# Nanobody mutations against a Helicobacter bizzozeronii SPOR domain protein

The target is a SPOR domain-containing protein from Helicobacter bizzozeronii.

Target sequence: VPTPIPQNPAPKALSAPSIPKGFYLQVGVFSKTPNPHFLEQIKQYPHQVQEINGQKRYLIGPYANREQADAQIAPITEHIGKPVHVEIK

Starting nanobody, numbered sequentially along the chain like the target: DVQLVESGGGSVQAGGSLRLSCAASGRTSDLFLMAWFRQAPGKEREFVVAIVRSSGSTSYADSVKGRFTISVDNAKDTVYLQMNSLKPEDTAVYYCAAAERYYDDWRYYKYWGLGTQVTVSS

The two are predicted to dock like this:
Amino acid sequence: VPTPIPQNPAPKALSAPSIPKGFYLQVGVFSKTPNPHFLEQIKQYPHQVQEINGQKRYLIGPYANREQADAQIAPITEHIGKPVHVEIK
Amino acid sequence: DVQLVESGGGSVQAGGSLRLSCAASGRTSDLFLMAWFRQAPGKEREFVVAIVRSSGSTSYADSVKGRFTISVDNAKDTVYLQMNSLKPEDTAVYYCAAAERYYDDWRYYKYWGLGTQVTVSS
Repeated sequence: VPTPIPQNPAPKALSAPSIPKGFYLQVGVFSKTPNPHFLEQIKQYPHQVQEINGQKRYLIGPYANREQADAQIAPITEHIGKPVHVEIK
Repeated sequence: DVQLVESGGGSVQAGGSLRLSCAASGRTSDLFLMAWFRQAPGKEREFVVAIVRSSGSTSYADSVKGRFTISVDNAKDTVYLQMNSLKPEDTAVYYCAAAERYYDDWRYYKYWGLGTQVTVSS
């Protein structure tokens, strides 16, 4: 059985040129066509898609600060899965 | 900690059926997505199917669509994979996996079972 990739906080070293600065909640990463149900759910949120190494990372946000992002963790976890914090600097 | 245990693997002739089970134990409340992956000798591990435990939403690889069905029994923290119309190409070790959010790449799944062998003879 392969060892899973550790689930560390999303990368902080590089922001994508088209993604506004701010705090985000990452909810999905897809190497192929994203799950259609996921796509319907994500439409309910302002979000950005970050493409890194052939993967599409879906980031809900931006939020002005960490506290505003944190307030959304519980409802997002219930709806679309437990997010990972990402800050675009 | 989370433990995933697969069962139900075995040998069957082409056209036959098998039903795999994956029982989860431990801190199962964190398991949002449960999935089956498979790996044939000499090939990369590939996605087979996933189910979102709370909603029942499913996603199938094209190669198994219409032949395989995933279901979940949340009272038992168990997912099932009904495999019908089996082909020699389905021969592989089948792994149960789980994640806290949507992923389609096996490298991001945090929890894994040890696998169960499925062998389909022509």

Every structure and binding effect described here is a computed prediction, not a measurement.

## The binder's CDR3 and CDR1 loops

Q: In round 1, does R107I make the binder attach to the target better than before?

A: No, it is predicted to attach far less well. The binder's R107, in CDR3, has no stable contact with the target, yet with isoleucine there the complex can't be modelled reliably. The contacts don't explain this, though arginine may help hold the loop in shape. The starting sequence remains the working design.

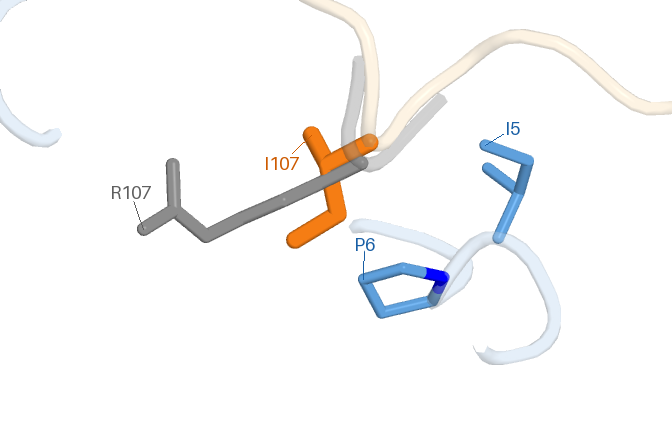
R107I near target I5 and P6, with the old side chain in gray, the new one in orange and target residues in blue. Each close-up shows one of several predicted models, with close polar atoms joined by dashes; the text counts only contacts that most of the models share.

Q: Should R101G, the mutation in round 2, be avoided?

A: Yes, predicted binding drops steeply. R101 in the binder's CDR3 hydrogen-bonds to the backbone of target K82 and lies against both K82 and V84. Glycine has no side chain to cover that surface and makes the loop more flexible, either of which could be why no dependable binding position emerges. R101 stays.

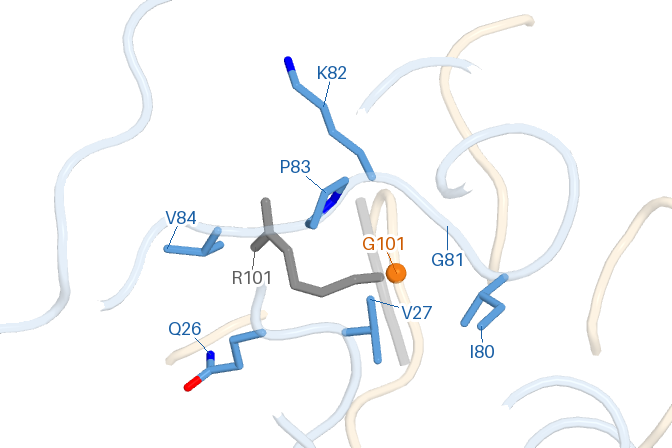
R101G with target Q26, V27 and the stretch from I80 to V84.

Q: Does binding survive F32I intact in round 3?

A: No, it weakens greatly in the prediction. The binder's F32, in CDR1, rests its ring on target I80 and G81. Isoleucine is also hydrophobic but is shorter and branched, and the variant finds no convincing placement. In this sequence the ring's reach may matter, and the working design keeps it.

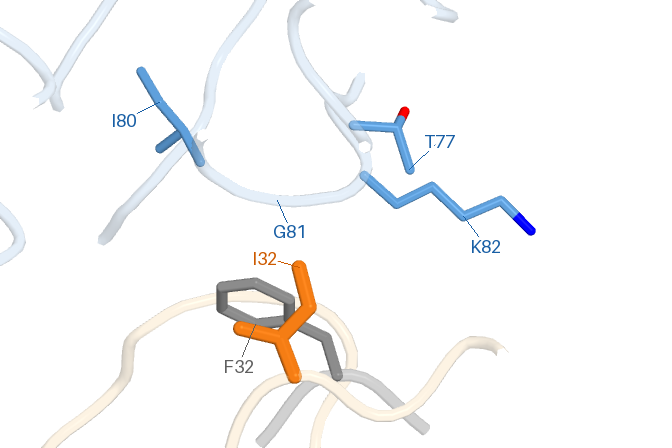
F32I beside target T77, I80, G81 and K82.

Q: In round 4, would D105Y be a gain or a loss for binding?

A: A large predicted loss. D105 in the binder's CDR3 hydrogen-bonds to S31, in a target loop. A compact carboxylate is a good partner for a serine, whereas tyrosine is bulky and carries its polar group much farther out. That mismatch may be why the modelled complex becomes uncertain. The mutation is dropped.

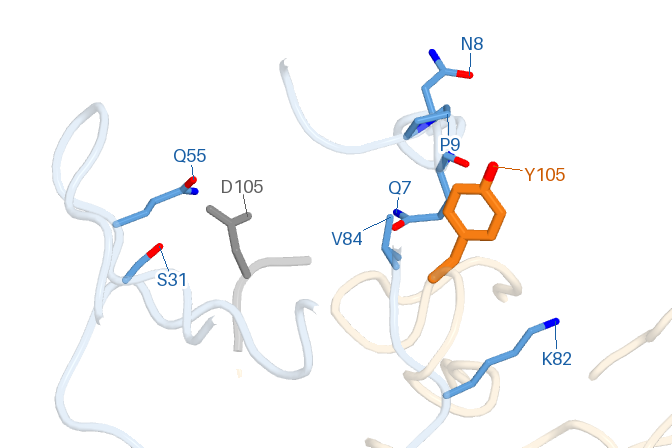
D105Y laid onto the earlier design's pose, with target residues including S31, Q55 and K82.

Q: Does round 5's Y103R variant lose or gain affinity relative to the working design?

A: It loses a great deal of predicted affinity. The binder's Y103, also in CDR3, sits against V29 on a target strand. An aromatic ring offers valine a broad nonpolar face, which a flexible, charged arginine probably can't match. The variant has no well-defined position on the target, so Y103 stays.

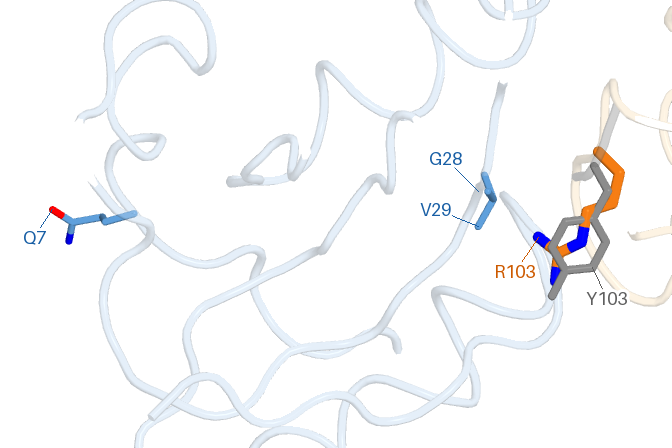
Y103R next to target Q7, G28 and V29.

Q: After Y102P in round 6, does the binder attach better?

A: No, its modelled attachment is much poorer. The binder's Y102 lies at the heart of the CDR3 interface. Its backbone hydrogen-bonds with that of target V29, and it nestles among target F30, N35, F38 and I80 while hydrogen-bonding to Q41.

Proline lacks both the aromatic ring and a backbone NH, so it could disturb the side-chain fit and the backbone pairing at once. No trustworthy complex results, and the working design is unchanged.

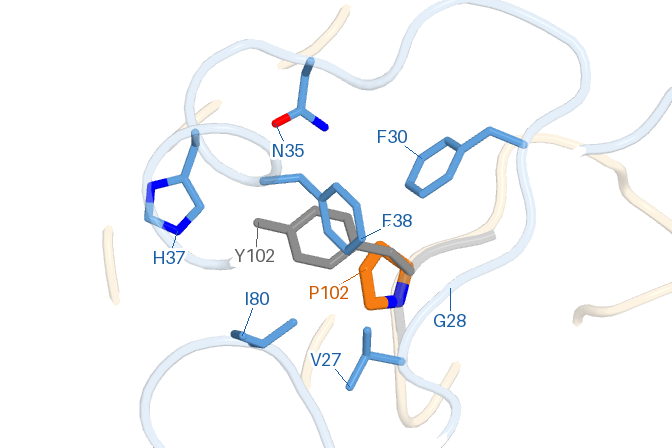
Y102P among target V27, G28, F30, N35, H37, F38 and I80.

## Around target N35, H37 and Q55

Q: Is round 7's S59G a mutation to avoid?

A: Yes, computed binding falls sharply. S59 in the binder's CDR2 only grazes target N35, yet the glycine variant can't be placed with any certainty. So faint a contact doesn't account for the loss, which might instead reflect a looser binder backbone. The serine is kept.

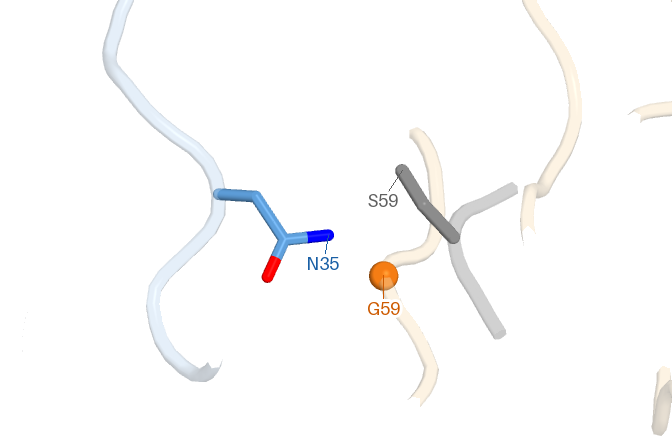
S59G near target N35.

Q: Does binding come through Y108N intact in round 8?

A: Yes, and it is predicted to improve. The binder's Y108, in CDR3, leans on target V29 and Q55 and hydrogen-bonds to Q55. Asparagine gives up the V29 contact and only brushes Q55 in this model.

Less contact doesn't itself explain the gain. Perhaps a smaller polar residue lets the rest of the loop settle more comfortably. The Y108N variant becomes the working design.

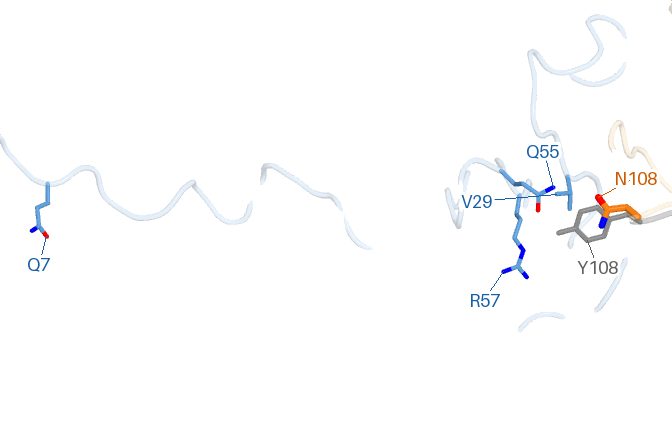
Y108N with target Q7, V29, Q55 and R57.

Q: Would Y102S, in round 9, be a gain or a loss?

A: A heavy loss, by the prediction. Unlike proline, serine leaves the binder's CDR3 backbone free to pair with target V29, and it retains a hydroxyl. But it is far too small to fill the space among target F30, F38 and I80, and again no reliable complex appears. This suggests that the tyrosine side chain matters in its own right. Y102 stays.

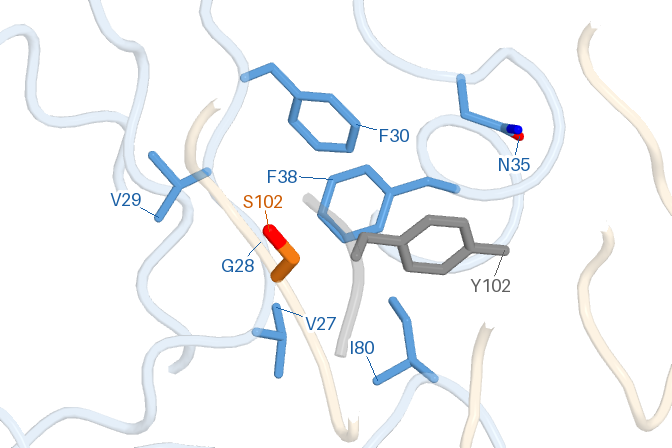
Y102S laid onto the earlier design's pose, with target V27 to F30, N35, F38 and I80.

Q: In round 10, does the S57Y variant lose or gain affinity against the working design?

A: It gains predicted affinity. The binder's S57, in CDR2, touches target H37, at the start of a helix. Tyrosine keeps that contact and extends to target N35, as a broad ring can cover more surface than a serine.

Meanwhile the binder's Y102 loses its contact with N35 and its hydrogen bond to Q41 in this model. The wider CDR2 footprint seems to outweigh that cost. The working design now carries S57Y/Y108N.

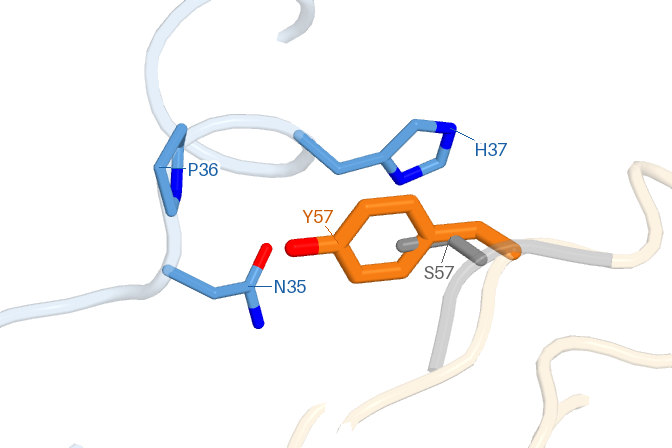
S57Y against target N35, P36 and H37.

## The target's I80 patch and the CDR3 core

Q: Round 11 applies F32I to this working design. Does the binder attach better than before?

A: Yes, it is predicted to attach better. Where the binder's F32 rests on target I80 and G81, I32 just skims I80. New contacts appear elsewhere: the binder's D30 meets target K82, and its V52 and Y102 both meet target H37. The smaller side chain may allow the binder to shift into a closer fit.

This same mutation causes a large predicted loss in round 3, so its effect depends on the surrounding sequence. S57Y and Y108N have both arrived since, and these rounds can't tell which makes the difference. The working design becomes F32I/S57Y/Y108N.

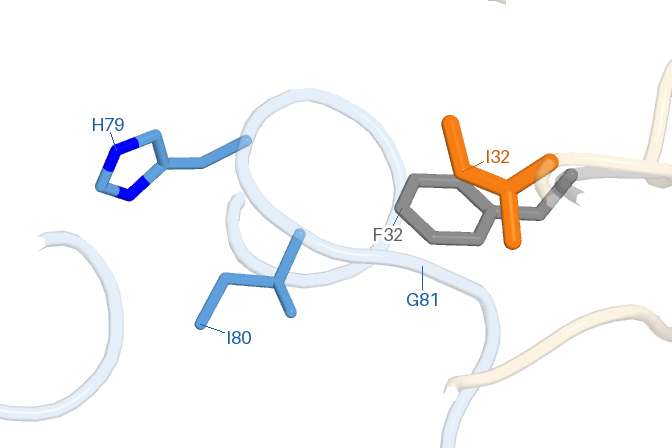
F32I beside target H79, I80 and G81.

Q: Should R101K be avoided in round 12?

A: Yes, it cuts predicted binding drastically. The binder's R101 now lies against target V27 and V84 and still hydrogen-bonds to the backbone of K82. Lysine preserves the positive charge, but the variant has no credible placement. Together with the glycine result, this points to arginine's length and flat, hydrogen-bonding guanidinium group as more important than charge alone. R101 remains.

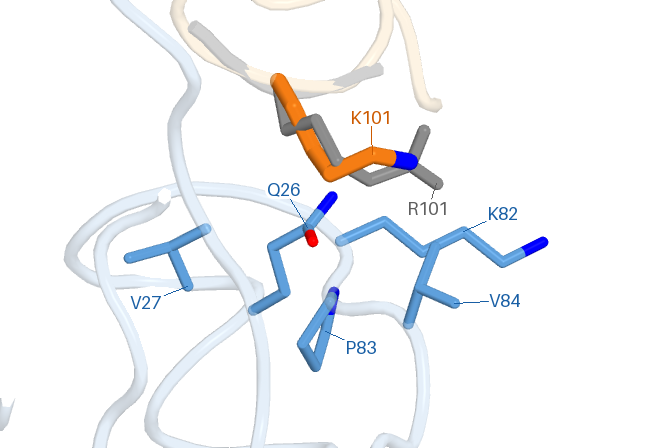
R101K with target Q26, V27, K82, P83 and V84.

Q: Does binding survive round 13's D104R?

A: No, it weakens severely in the model. D104 in the binder's CDR3 tucks against target F30 and S31 and hydrogen-bonds to the backbone of S31 and K32. Aspartate is well suited to accepting bonds from backbone NH groups. Arginine's side chain is a donor, is much longer and would bring positive charge near target K32, all plausible reasons why the complex is no longer well defined. D104 is retained.

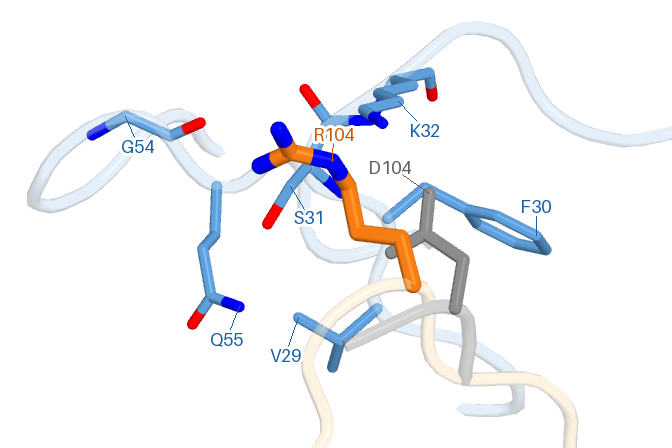
D104R laid onto the earlier design's pose, with target V29 to K32, G54 and Q55.

Q: Is Y102L a gain or a loss for binding in round 14?

A: A major predicted loss. In the working design, the binder's Y102 pairs its backbone with target V27 and V29, fits among F30, H37, F38 and I80, and hydrogen-bonds to H37 and Q41. Leucine is hydrophobic but has neither a flat ring nor a hydroxyl, and the variant can't be docked convincingly.

Considering proline, serine and leucine together, the site appears to favor a large aromatic residue with a polar tip, although no variant tests the hydroxyl alone. Y102 stays.

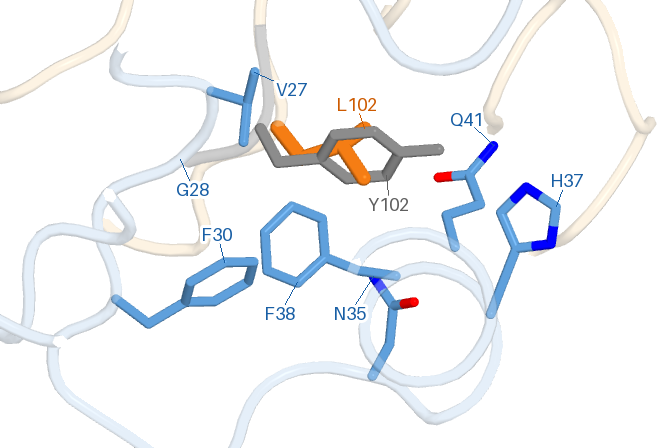
Y102L laid onto the earlier design's pose, with target V27, G28, F30, N35, H37, F38 and Q41.

## Polar contacts with target H37 and Q55

Q: Does the S55G variant in round 15 lose or gain affinity?

A: It loses predicted affinity. The binder's S55, in CDR2, hydrogen-bonds to target H37, while glycine makes no lasting contact. The binder's Y102 also loses both its packing and its hydrogen bond with H37. The serine may therefore help hold the histidine where CDR3 can use it. The working design keeps S55.

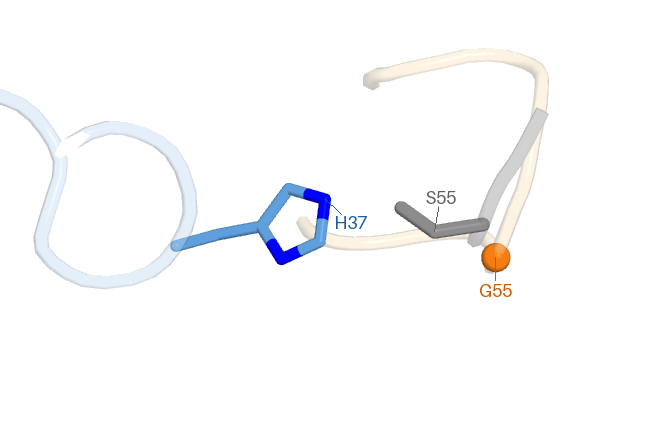
S55G near target H37.

Q: With N108S in round 16, does the binder attach any better?

A: No, it is expected to attach far less well. In the working design, N108 in the binder's CDR3 now hydrogen-bonds to target Q55. The shorter serine has no stable contact with the target. Hydrogen bonds from binder Y102 to target H37 and from binder D105 to target S31 vanish too.

Tyrosine also bonds to Q55 yet fares worse than asparagine in round 8, so the position seems to need enough length to reach Q55 without much bulk. N108 stays.

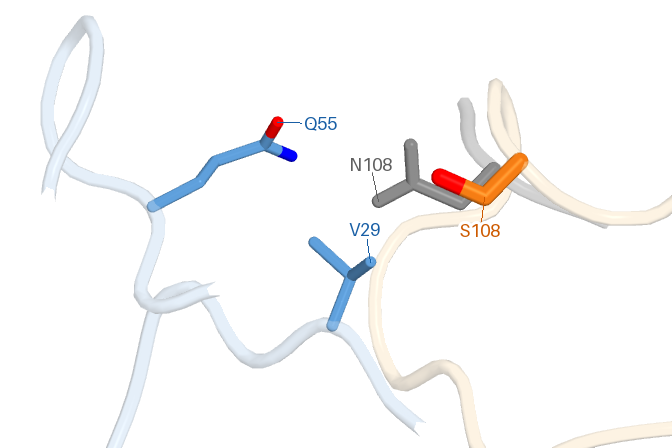
N108S with target V29 and Q55.

Q: Should S55Y be avoided in round 17?

A: Yes, predicted binding drops. The binder's CDR2 trades the S55 hydrogen bond to target H37 for a ring that presses on H37 and a hydrogen bond to the backbone of target H79. The binder's I32 also gains contact with target G81.

These additions apparently don't compensate. Glycine and tyrosine both give up the bond to H37 and both fare worse, which suggests that this bond is worth preserving. S55 is kept.

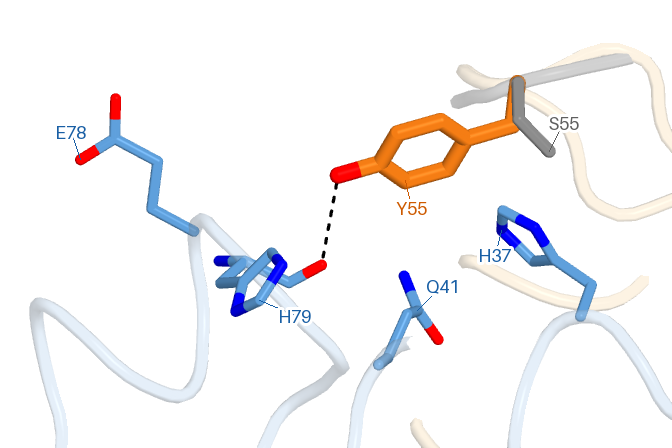
S55Y with target H37, Q41, E78 and H79.

## What this target wants from a binder

The best design overall is F32I/S57Y/Y108N. It is predicted to bind far better than the starting nanobody, and its interface is modelled with confidence.

Final sequence: DVQLVESGGGSVQAGGSLRLSCAASGRTSDLILMAWFRQAPGKEREFVVAIVRSSGYTSYADSVKGRFTISVDNAKDTVYLQMNSLKPEDTAVYYCAAAERYYDDWRNYKYWGLGTQVTVSS

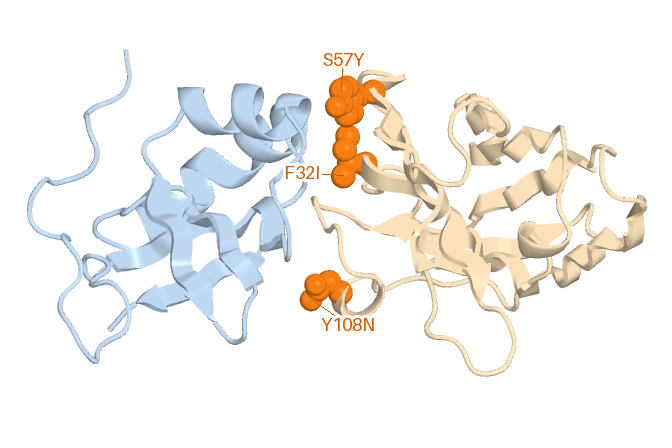
The final complex, with the target in pale blue, the binder in pale orange and side chains that differ from the start as orange spheres.

The predictions favor a binder whose CDR3 carries the interface, pairing its backbone with the target's through E100 (to K82) and Y102 (to V27 and V29). They favor tyrosine at binder position 102 for the site lined by target F30, H37, F38 and I80, arginine at 101 across target V27 and V84, and an aromatic ring at 103 on target V29. Aspartates at binder positions 104 and 105 suit the target loop around S31, and a mid-sized amide at 108 suits target Q55.

In CDR2, the models prefer a small hydrogen-bonding serine at 55 and a broad tyrosine at 57, both meeting target H37. In CDR1, isoleucine at 32 is favored only with S57Y/Y108N in place. The binder's D30 forms a salt bridge with target K82, while its R27 puts a like charge near that lysine, and neither position is tested.

The predictions argue against replacing the binder's residues 101 to 105, even with something as similar as lysine for arginine, and against glycine or tyrosine at 55 or serine at 108. They also discourage treating residues with little target contact as free to change, since S59G and R107I both bring large computed losses.